Side-chain preferences of an antibody Fv modelled against an anti-anti-sigma factor

A glutamate on a helix, flanked by leucines and lying near a hydrophobic stretch of β-strands, is the most distinctive residue of this site on an anti-anti-sigma factor from Micromonospora. The binder is an antibody Fv, numbered sequentially along each chain. All structures and effects described here come from comparing computed models of the complex, and none is measured.

Target sequence: MSLSLTCVGSAKLINVSGEIDMSNAHLLTELVACACHSSAPPVITVDLSAVRFFSAHGVSALLEAQHIAVTTGAAFILRDPAPCATYLLATSGVLGDFRLNRGDGHRPRPRSTTVDLVTPARGDSLTSG

Starting design: VH: QVQLVQSGAEVKKPGASVKVSCKASGYTFNDYYINWVRQAPGQGLEWIGVILVAFELTWLDQKFKDRVTITVDKSTSTAYMELSSLRSEDTAVYYCARRIFGESYFDYWGQGTLVTVSS VL: EIVLTQSPATLSLSPGERATLSCRASESIPPSGSSSLNWFQQKPGQPPKLLIHAVSTLASGVPSRFSGSGSGTDFTLTISSLEPEDFAVYFCQQIYYPYSTFGGGTKVEIK

In silico complex, binder last:
């Protein structure tokens, strides 16, 4: 799994790519939690369009992230969930609990700060992928 | 081997500023938070704030919000904490400590930097 | 903001005795995700050393005589049989991402 964060004022876009499973789902929740703590209540958008695998741990991570956002006064939006994520969210009965956004309505693109965060590598075997 | 090596002890007058450095080695600097913690003589630990290095995002304890600036230089793998408008009660040992993104603990600490504020 | 209250402030014991250190949080601490409760040991002139993270997980190289337990607002560090090197100050720590707070400490001193 790879995460990126783009900040434009109070709008924060988190792009998620790759595979969300037991070994890495909590990293998404942690980044949302960190992003929620800013001087003004942010709008957090999580883009799931590049997700290739999505487990039940991903569902739990998104629900926890949404709860954190609500309790801190932030808005929480899912953008373009990939079919694997949409399927599992729907069959888990929670897809309707999320605000969804479809679309690419930002031209010209605003100035942004984008940094990629790679899954931590240690001497141990990792189960992420 | 992971190391956090801090700058040397400093003596300052009230109203001055101090900037403490924390040079990291032996790991991927961008994958970690750097926290700053202080300890006044004979007192407990006091969390000052943190930087998430990859995104250069900072959070401070409310007590320090207007006096502390935390920064990093990624090219030298060095974190900085600057405390301004120094008072005698700011006399303390200042520690940096790392936390890996995705884990919930500080695993390595710097050796500490004594900052003494005296008139 | 979560306040951590440690008790007792001082615990006077002999080597071989069982030590029980308490940490109470002003608000419930969730067991996972965005928060954690940790324990540190500190000896004079040294930085703190991690003992326990995630309430009950021993840090690498920490002897099995150390254990952590608790949930919600009440947490405990136990040293089953004190060794001479265990006489030190112990701090609990909470992390609620991105913030952290420390308890006031419990000094374990030789009787």
């Amino acid at each position: 799994m790879s995460l990126s964060l783009t900040c434009v004022g109070s709008a924060k876009l988190i792009n998620v790519s790759g595979e969300i499973d037991m070994s890495n789902a909590h990293l998404l929740t942690e980044l949302v939690a960190c992003a929620c703590h800013s001087s003004a209540p942010p709008v957090i958008t999580v883009d799931l369009s590049a997700v290739r695998f999505f487990s039940a741990h991903g569902v739990s991570a998104l629900l926890e992230a949404q709860h954190i956002a609500v309790t801190t006064g932030a808005a929480f939006i899912l953008r373009d969930p990939a079919p694997c994520a949409t399927y599992l969210l729907a069959t888990s009965g929670v897809l309707g609990d999320f605000r969804l956004n479809r679309g690419d309505g930002h031209r010209p693109r605003p100035r942004s700060t984008t940094v990629d965060l790679v899954t931590p590598a240690r001497g141990d075997s990792l189960t992420s992928g | 081997q992971v190391q956090l090596v801090q700058s040397g002890a400093e003596v300052k007058k009230p109203g001055a500023s101090v900037k403490v450095s924390c040079k990291a080695s032996g790991y991927t600097f961008n994958d970690y938070y750097i926290n700053w913690v202080r300890q006044a003589p004979g007192q407990g630990l006091e969390w000052i704030g943190v930087i998430l290095v990859a995104f250069e995002l900072t959070w401070l304890d409310q007590k320090f919000k207007d006096r502390v600036t935390i920064t990093v230089d990624k090219s030298t793998s060095t974190a900085y904490m600057e405390l301004s408008s120094l008072r005698s009660e700011d006399t303390a040992v200042y520690y940096c400590a790392r936390r890996i993104f995705g884990e919930s603990y500080f695993d390595y600490w710097g050796q500490g930097t004594l900052v003494t504020v005296s008139s | 903001e979560i306040v951590l209250t440690q008790s007792p402030a001082t615990l006077s014991l002999s080597p071989g005795e069982r030590a029980t250190l308490s940490c109470r949080a002003s608000e419930s601490i969730p067991p996972s995700g965005s928060s954690s409760l940790n324990w540190f040991q500190q000896k004079p002139g040294q930085p703190p050393k991690l003992l326990i993270h995630a309430v009950s997980t021993l840090a690498s190289g920490v002897p099995s005589r150390f254990s952590g337990s608790g949930s919600g607002t009440d947490f405990t560090l136990t040293i089953s049989s004190l060794e001479p090197e265990d006489f030190a100050v112990y701090f609990c720590q909470q992390i609620y991402y991105p913030y952290s707070t420390f308890g006031g400490g419990t000094k374990v001193e030789i009787k």

In the starting model, this glutamate, target E30, forms a salt bridge with heavy-chain R99 and hydrogen bonds with heavy-chain Y33 and the backbone of G102. Heavy-chain F55 and F101 cover the neighbouring hydrophobic surface, while heavy-chain W59 and light-chain P98 and Y99 meet target H37 further along the helix. Each candidate is made from, and compared with, the best design so far, called the template.

1. Heavy-chain L to I at position 52 and F to S at position 55 together give a large predicted loss of binding. In the template, these CDR-H2 residues play unequal parts: L52 only grazes target L31, whereas F55 lies against target L5, L31, V115 and L117. The candidate has no reliable placement on the target. A small, polar serine cannot cover the same surface as a phenyl ring, which makes it the likelier cause, although the isoleucine is not tested alone.

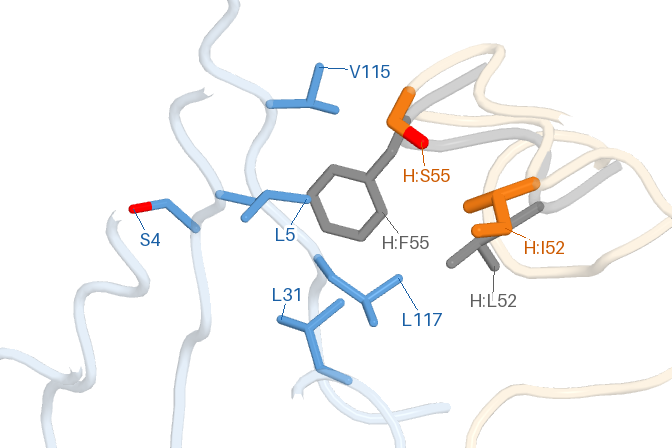
Heavy-chain F to S at position 55 and L to I at position 52, overlaid on the template pose near target L5, L31, V115 and L117, with old side chains gray, new ones orange and target residues blue. Each close-up shows one of several predicted models, with close polar atoms joined by dashes; the text counts only contacts that most of the models share.

2. Changing heavy-chain F to N at position 101 and E to W at position 103 probably leaves the Fv binding far less tightly. In CDR-H3, F101 rests on target L27, E30, L31 and L117, and E103 pairs with target R122. No dependable complex emerges for the candidate. Asparagine is poorly suited to a bed of leucines and tryptophan cannot form a salt bridge, so either change could be responsible.

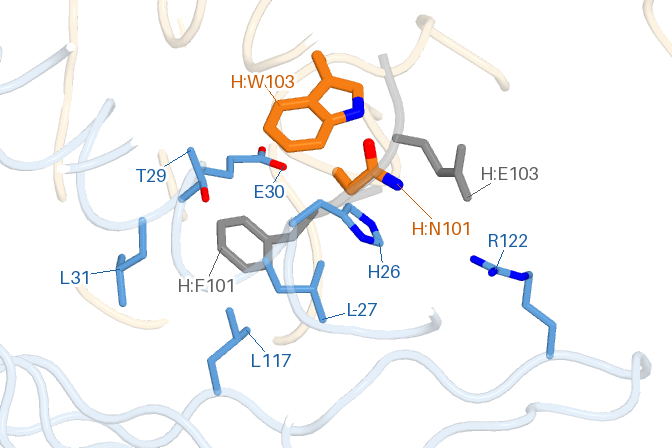
Heavy-chain F to N at position 101 and E to W at position 103, overlaid on the template pose near target L27, E30, L31, L117 and R122.

3. The predicted effect of heavy-chain D to L at position 31 and T to D at position 58 is positive. In CDR-H1, the aspartate brushes target L117 and V118, and the leucine brushes only L117. Position 58, in CDR-H2, has no persistent contact before or after. Leucine may be a better neighbour than a carboxylate for this nonpolar strand, but the pose also shifts, and the contacts do not account for the gain. Both changes enter the template.

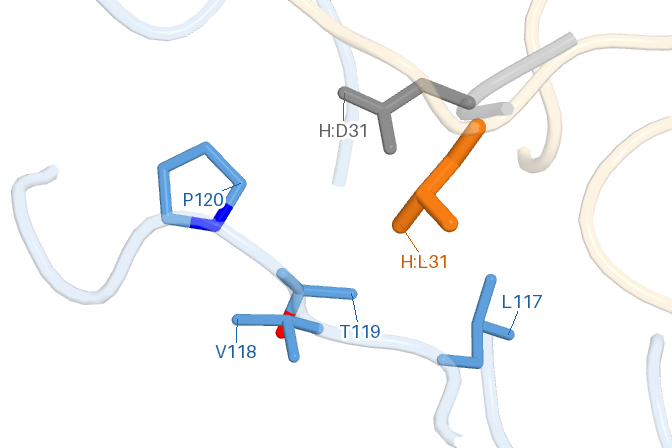
Heavy-chain D to L at position 31, beside target L117, V118, T119 and P120.

4. With heavy-chain I to L at position 100 and S to R at position 104, the modelled interaction benefits. Neither CDR-H3 position touches the target consistently in either form. The new contacts arise elsewhere: heavy-chain F55 reaches target S4, heavy-chain L57 meets target L5, and light-chain Y97 hydrogen-bonds to target E30. The effect therefore appears indirect, perhaps through the seating of the loop. Both changes are carried forward.

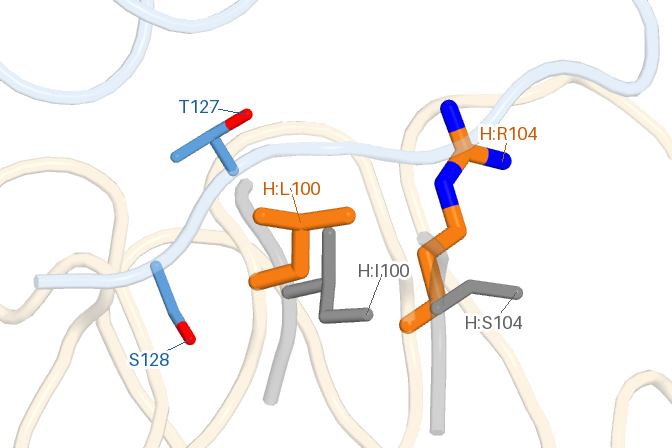
Heavy-chain I to L at position 100 and S to R at position 104, with target T127 and S128.

5. Heavy-chain L to F at position 57 and F to L at position 101 make predicted binding much weaker. The new ring in CDR-H2 keeps target L5 and adds C7, while leucine at 101 keeps target L27, E30 and L117 but loses L31. Heavy-chain A54 also leaves target V115, and the hydrogen bond from light-chain Y97 to target E30 disappears. Hydrophobicity alone is evidently insufficient: leucine may underfill the space at 101, or phenylalanine may crowd 57.

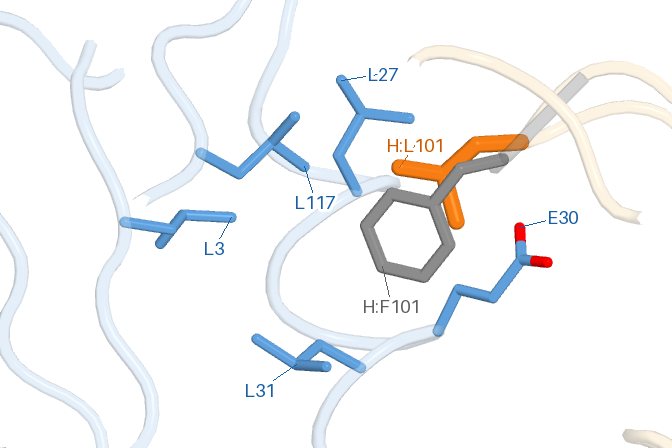
Heavy-chain F to L at position 101, among target L3, L27, E30, L31 and L117.

6. For heavy-chain A to H at position 54 and G to M at position 102, the computed result is a large loss relative to the template. A54 sits against target V115, and G102 hydrogen-bonds to target E30 through its backbone. The candidate finds no trustworthy pose. Both changes add bulk where the Fv approaches the target closely, so crowding is a plausible explanation.

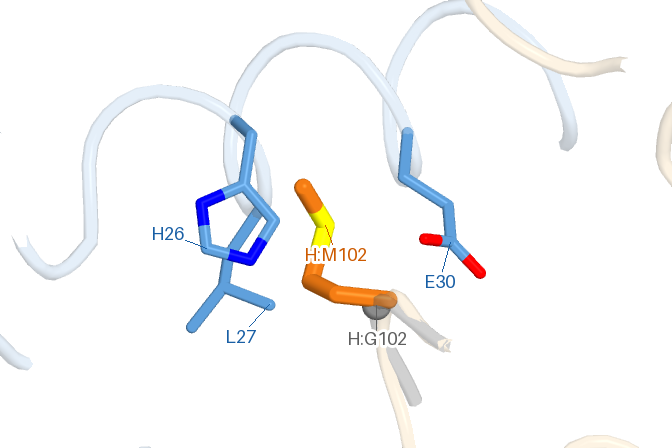
Heavy-chain G to M at position 102, overlaid on the template pose near target H26, L27 and E30.

7. Heavy-chain Y to L at position 33 and F to T at position 101 are expected to leave the Fv bound far less tightly. Y33, in CDR-H1, lies against target E30 and C34 and hydrogen-bonds to E30, which leucine's side chain cannot do. Threonine offers the target's leucines much less surface than F101. The complex can no longer be modelled with confidence. Asparagine, leucine and threonine at 101 all accompany large losses, suggesting a need for the ring, though each comes with another change.

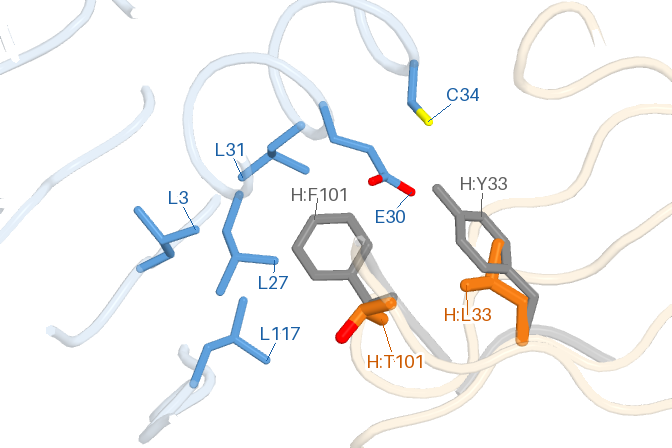
Heavy-chain F to T at position 101 and Y to L at position 33, overlaid on the template pose near target L27, E30, L31, C34 and L117.

8. Light-chain G to P at position 33 and P to A at position 98 have a positive effect on predicted binding. In CDR-L1, glycine only skims target E64, whereas proline settles against target H26. In CDR-L3, alanine gives up proline's contact with target H37 and lightly touches E30 and C34. The pose shifts, bringing heavy-chain L57 onto target C34, A35 and S38. In exchange, heavy-chain W59 loses target C34 and its bond to the H37 backbone, and light-chain Y97 loses its bond to target E30. A stiffer CDR-L1 and a smaller residue at 98 may together permit a better fit along the helix. The pair joins the template.

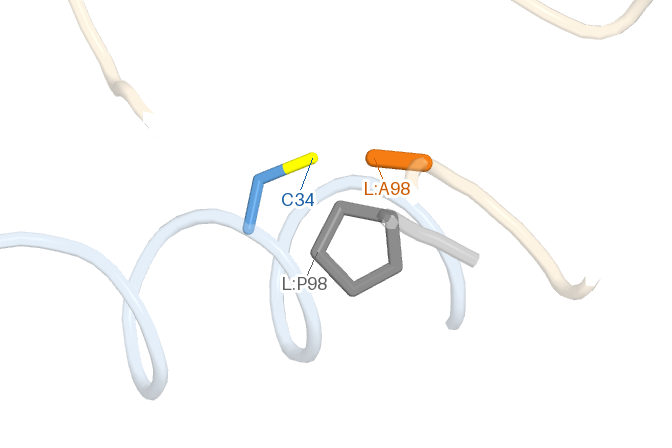
Light-chain P to A at position 98 near target C34, with the earlier binder overlaid on the new pose.

9. The modelled interaction suffers greatly with heavy-chain L to W at position 57 and G to K at position 102. L57 now lies between target L5 and C34, A35 and S38, while the G102 backbone bonds to target H26 and E30. No credible pose is obtained. Tryptophan may be too large for its space, and lysine, despite a charge complementary to E30, may have no room. This agrees with the earlier enlargements at both positions, without isolating either.

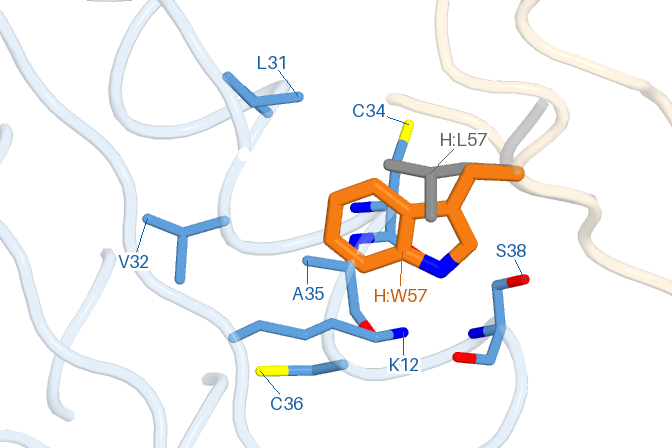
Heavy-chain L to W at position 57, overlaid on the template pose near target K12, L31, C34, A35 and S38.

10. Heavy-chain L to N at position 31 and light-chain P to R at position 33 make predicted binding weaker. The leucine, by now seated on target L117, gives way to an asparagine that only grazes L117, V118 and P120. Arginine keeps contact with target H26 and adds a hydrogen bond to it. However, the pose moves and heavy-chain L57 leaves target C34 and A35. The added bond apparently does not repay the lost packing.

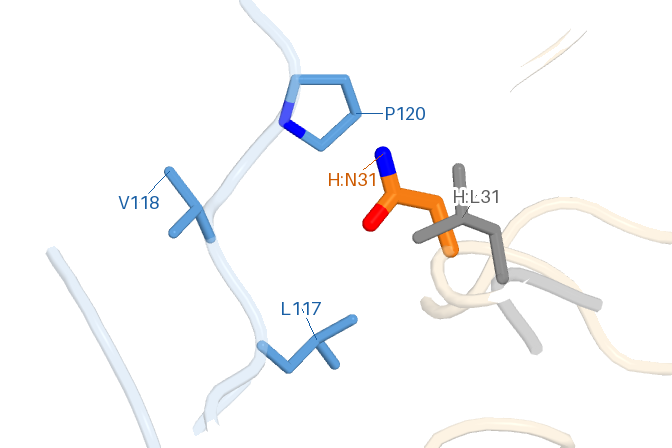
Heavy-chain L to N at position 31, beside target L117, V118 and P120.

11. Heavy-chain R to L at position 99 and light-chain S to D at position 60 give predicted binding roughly on a par with the template. Leucine in CDR-H3 forfeits the salt bridge to target E30, and position 60, in CDR-L2, stays clear of the target. Heavy-chain L57 gains target K12, while the bonds from heavy-chain G102 to target H26 and light-chain Y96 to target E64 lapse. The salt bridge seems dispensable here, possibly because E30 has other partners. The template is retained.

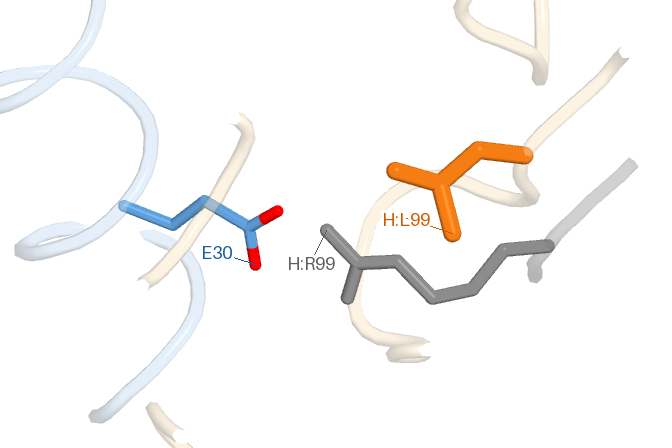
Heavy-chain R to L at position 99, beside target E30.

12. With heavy-chain L to V at position 31 and light-chain Y to K at position 97, the Fv probably binds much less tightly. Y97, in CDR-L3, spans target T29, E30, E64 and I68 and hydrogen-bonds to E64. Lysine makes no lasting contact despite the nearby glutamates, and the shorter valine scarcely reaches target L117. The pose shifts, and new hydrogen bonds from heavy-chain D58 and W59 to target H37 do not compensate. Loss of the broad tyrosine ring is the likelier cause.

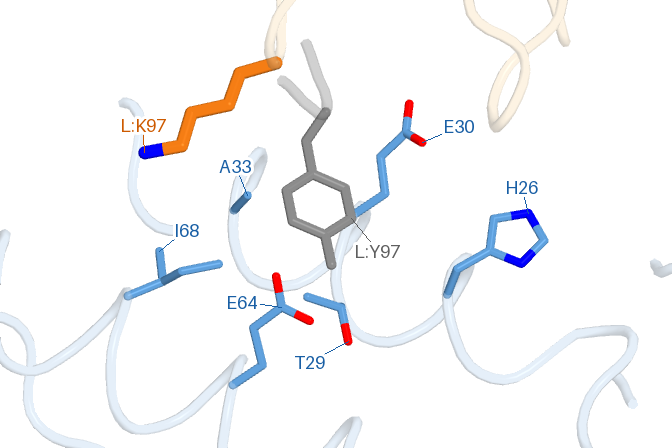
Light-chain Y to K at position 97, near target T29, E30, E64 and I68.

13. The computed effect of light-chain P to V at position 33 and Y to R at position 97 is strongly negative. Valine leaves target H26 and merely brushes E64. Arginine lies along target A33, H37 and I68, engaging neither glutamate. As the pose moves, heavy-chain L57 loses target C34, A35 and S38. Both replacements of the proline thus coincide with L57 leaving the helix, and neither basic residue at 97 reproduces the tyrosine's contacts.

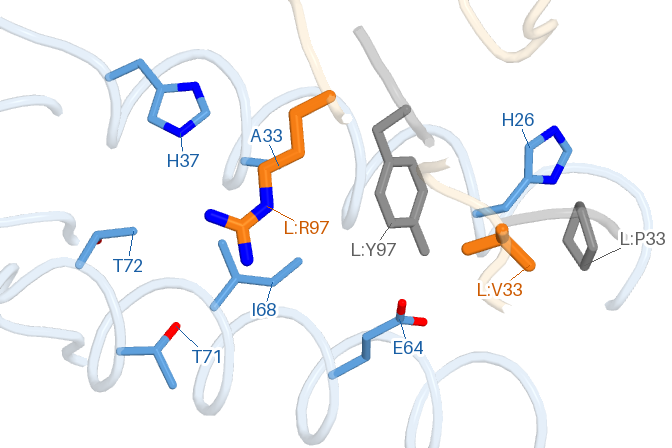
Light-chain Y to R at position 97 and P to V at position 33, near target H26, A33, H37, E64 and I68.

14. The predicted interaction suffers with light-chain P to E at position 31 and A to F at position 98. Position 31, in CDR-L1, remains off the target. Phenylalanine presses on target A33 and C34, a fuller contact than alanine makes, but heavy-chain F55 loses target S4 and heavy-chain L57 loses target L5 and A35. The ring may prop the heavy chain away from the target, although removing the proline could also alter CDR-L1.

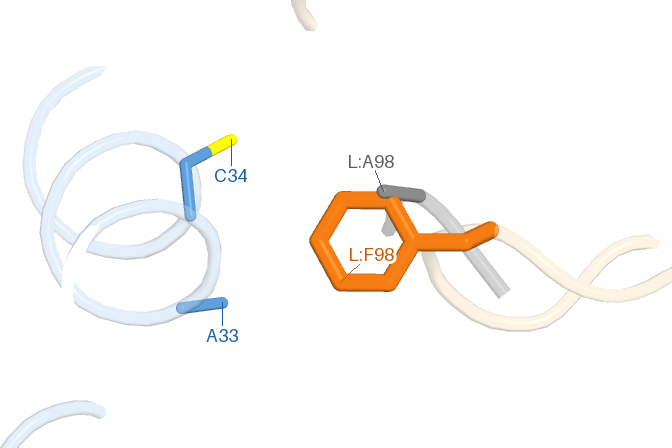
Light-chain A to F at position 98, beside target A33 and C34.

15. Heavy-chain L to Y at position 100 and light-chain Y to R at position 96 make little difference to predicted binding. The new tyrosine reaches target P120, whereas arginine in CDR-L3 drops the hydrogen bond to target E64 and forms no stable replacement. Heavy-chain W59 regains target C34, and the heavy-chain G102 backbone loses its bonds to target H26 and E30. Gains and losses may cancel, and the template stands.

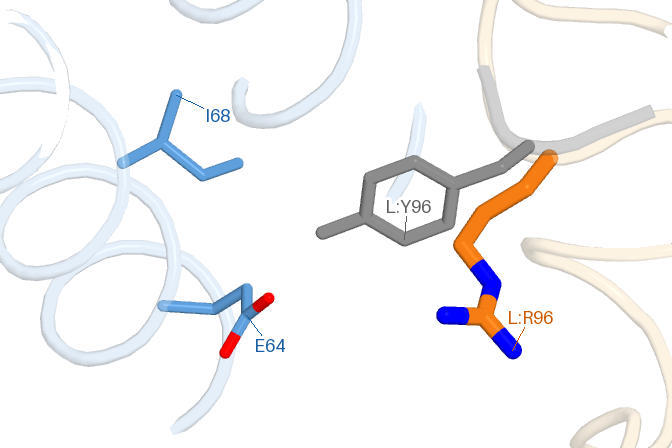
Light-chain Y to R at position 96, near target E64 and I68.

The best design overall is candidate 8, which has a confidently modelled interface and is predicted to bind far better than the starting Fv. It combines heavy-chain L31, D58, L100 and R104 with light-chain P33 and A98. In this complex, heavy-chain D58 hydrogen-bonds to target S38 and heavy-chain R104 forms a salt bridge with target E30, contacts that neither makes when first introduced.

Final design: VH: QVQLVQSGAEVKKPGASVKVSCKASGYTFNLYYINWVRQAPGQGLEWIGVILVAFELDWLDQKFKDRVTITVDKSTSTAYMELSSLRSEDTAVYYCARRLFGERYFDYWGQGTLVTVSS VL: EIVLTQSPATLSLSPGERATLSCRASESIPPSPSSSLNWFQQKPGQPPKLLIHAVSTLASGVPSRFSGSGSGTDFTLTISSLEPEDFAVYFCQQIYYAYSTFGGGTKVEIK

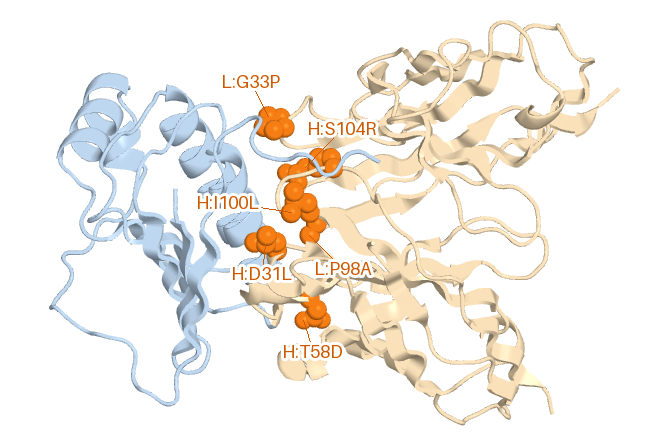
The whole final complex, with the target pale blue, the binder pale orange and side chains that differ from the start as orange spheres.

Because the changes come in pairs, preferences at individual positions remain inferences. The predictions favor phenylalanines at heavy-chain 55 and 101 over the hydrophobic surface of target L3, L5, L27, L31, V115 and L117, supported by leucines at heavy-chain 31 and 57. Along the helical face, they favor tyrosines at heavy-chain 33 and light-chain 97, which combine packing with hydrogen bonds to target E30 and E64 respectively, and proline at light-chain 33 against target H26. Close approaches appear to need small residues: alanine at heavy-chain 54 and light-chain 98, and glycine at heavy-chain 102. Heavy-chain 99 and 100 and light-chain 96 seem more tolerant. The models argue against shrinking the central aromatic residues, enlarging the small ones, placing an aromatic ring at heavy-chain 57, or trading light-chain Y97 for a positive charge simply because glutamates lie nearby.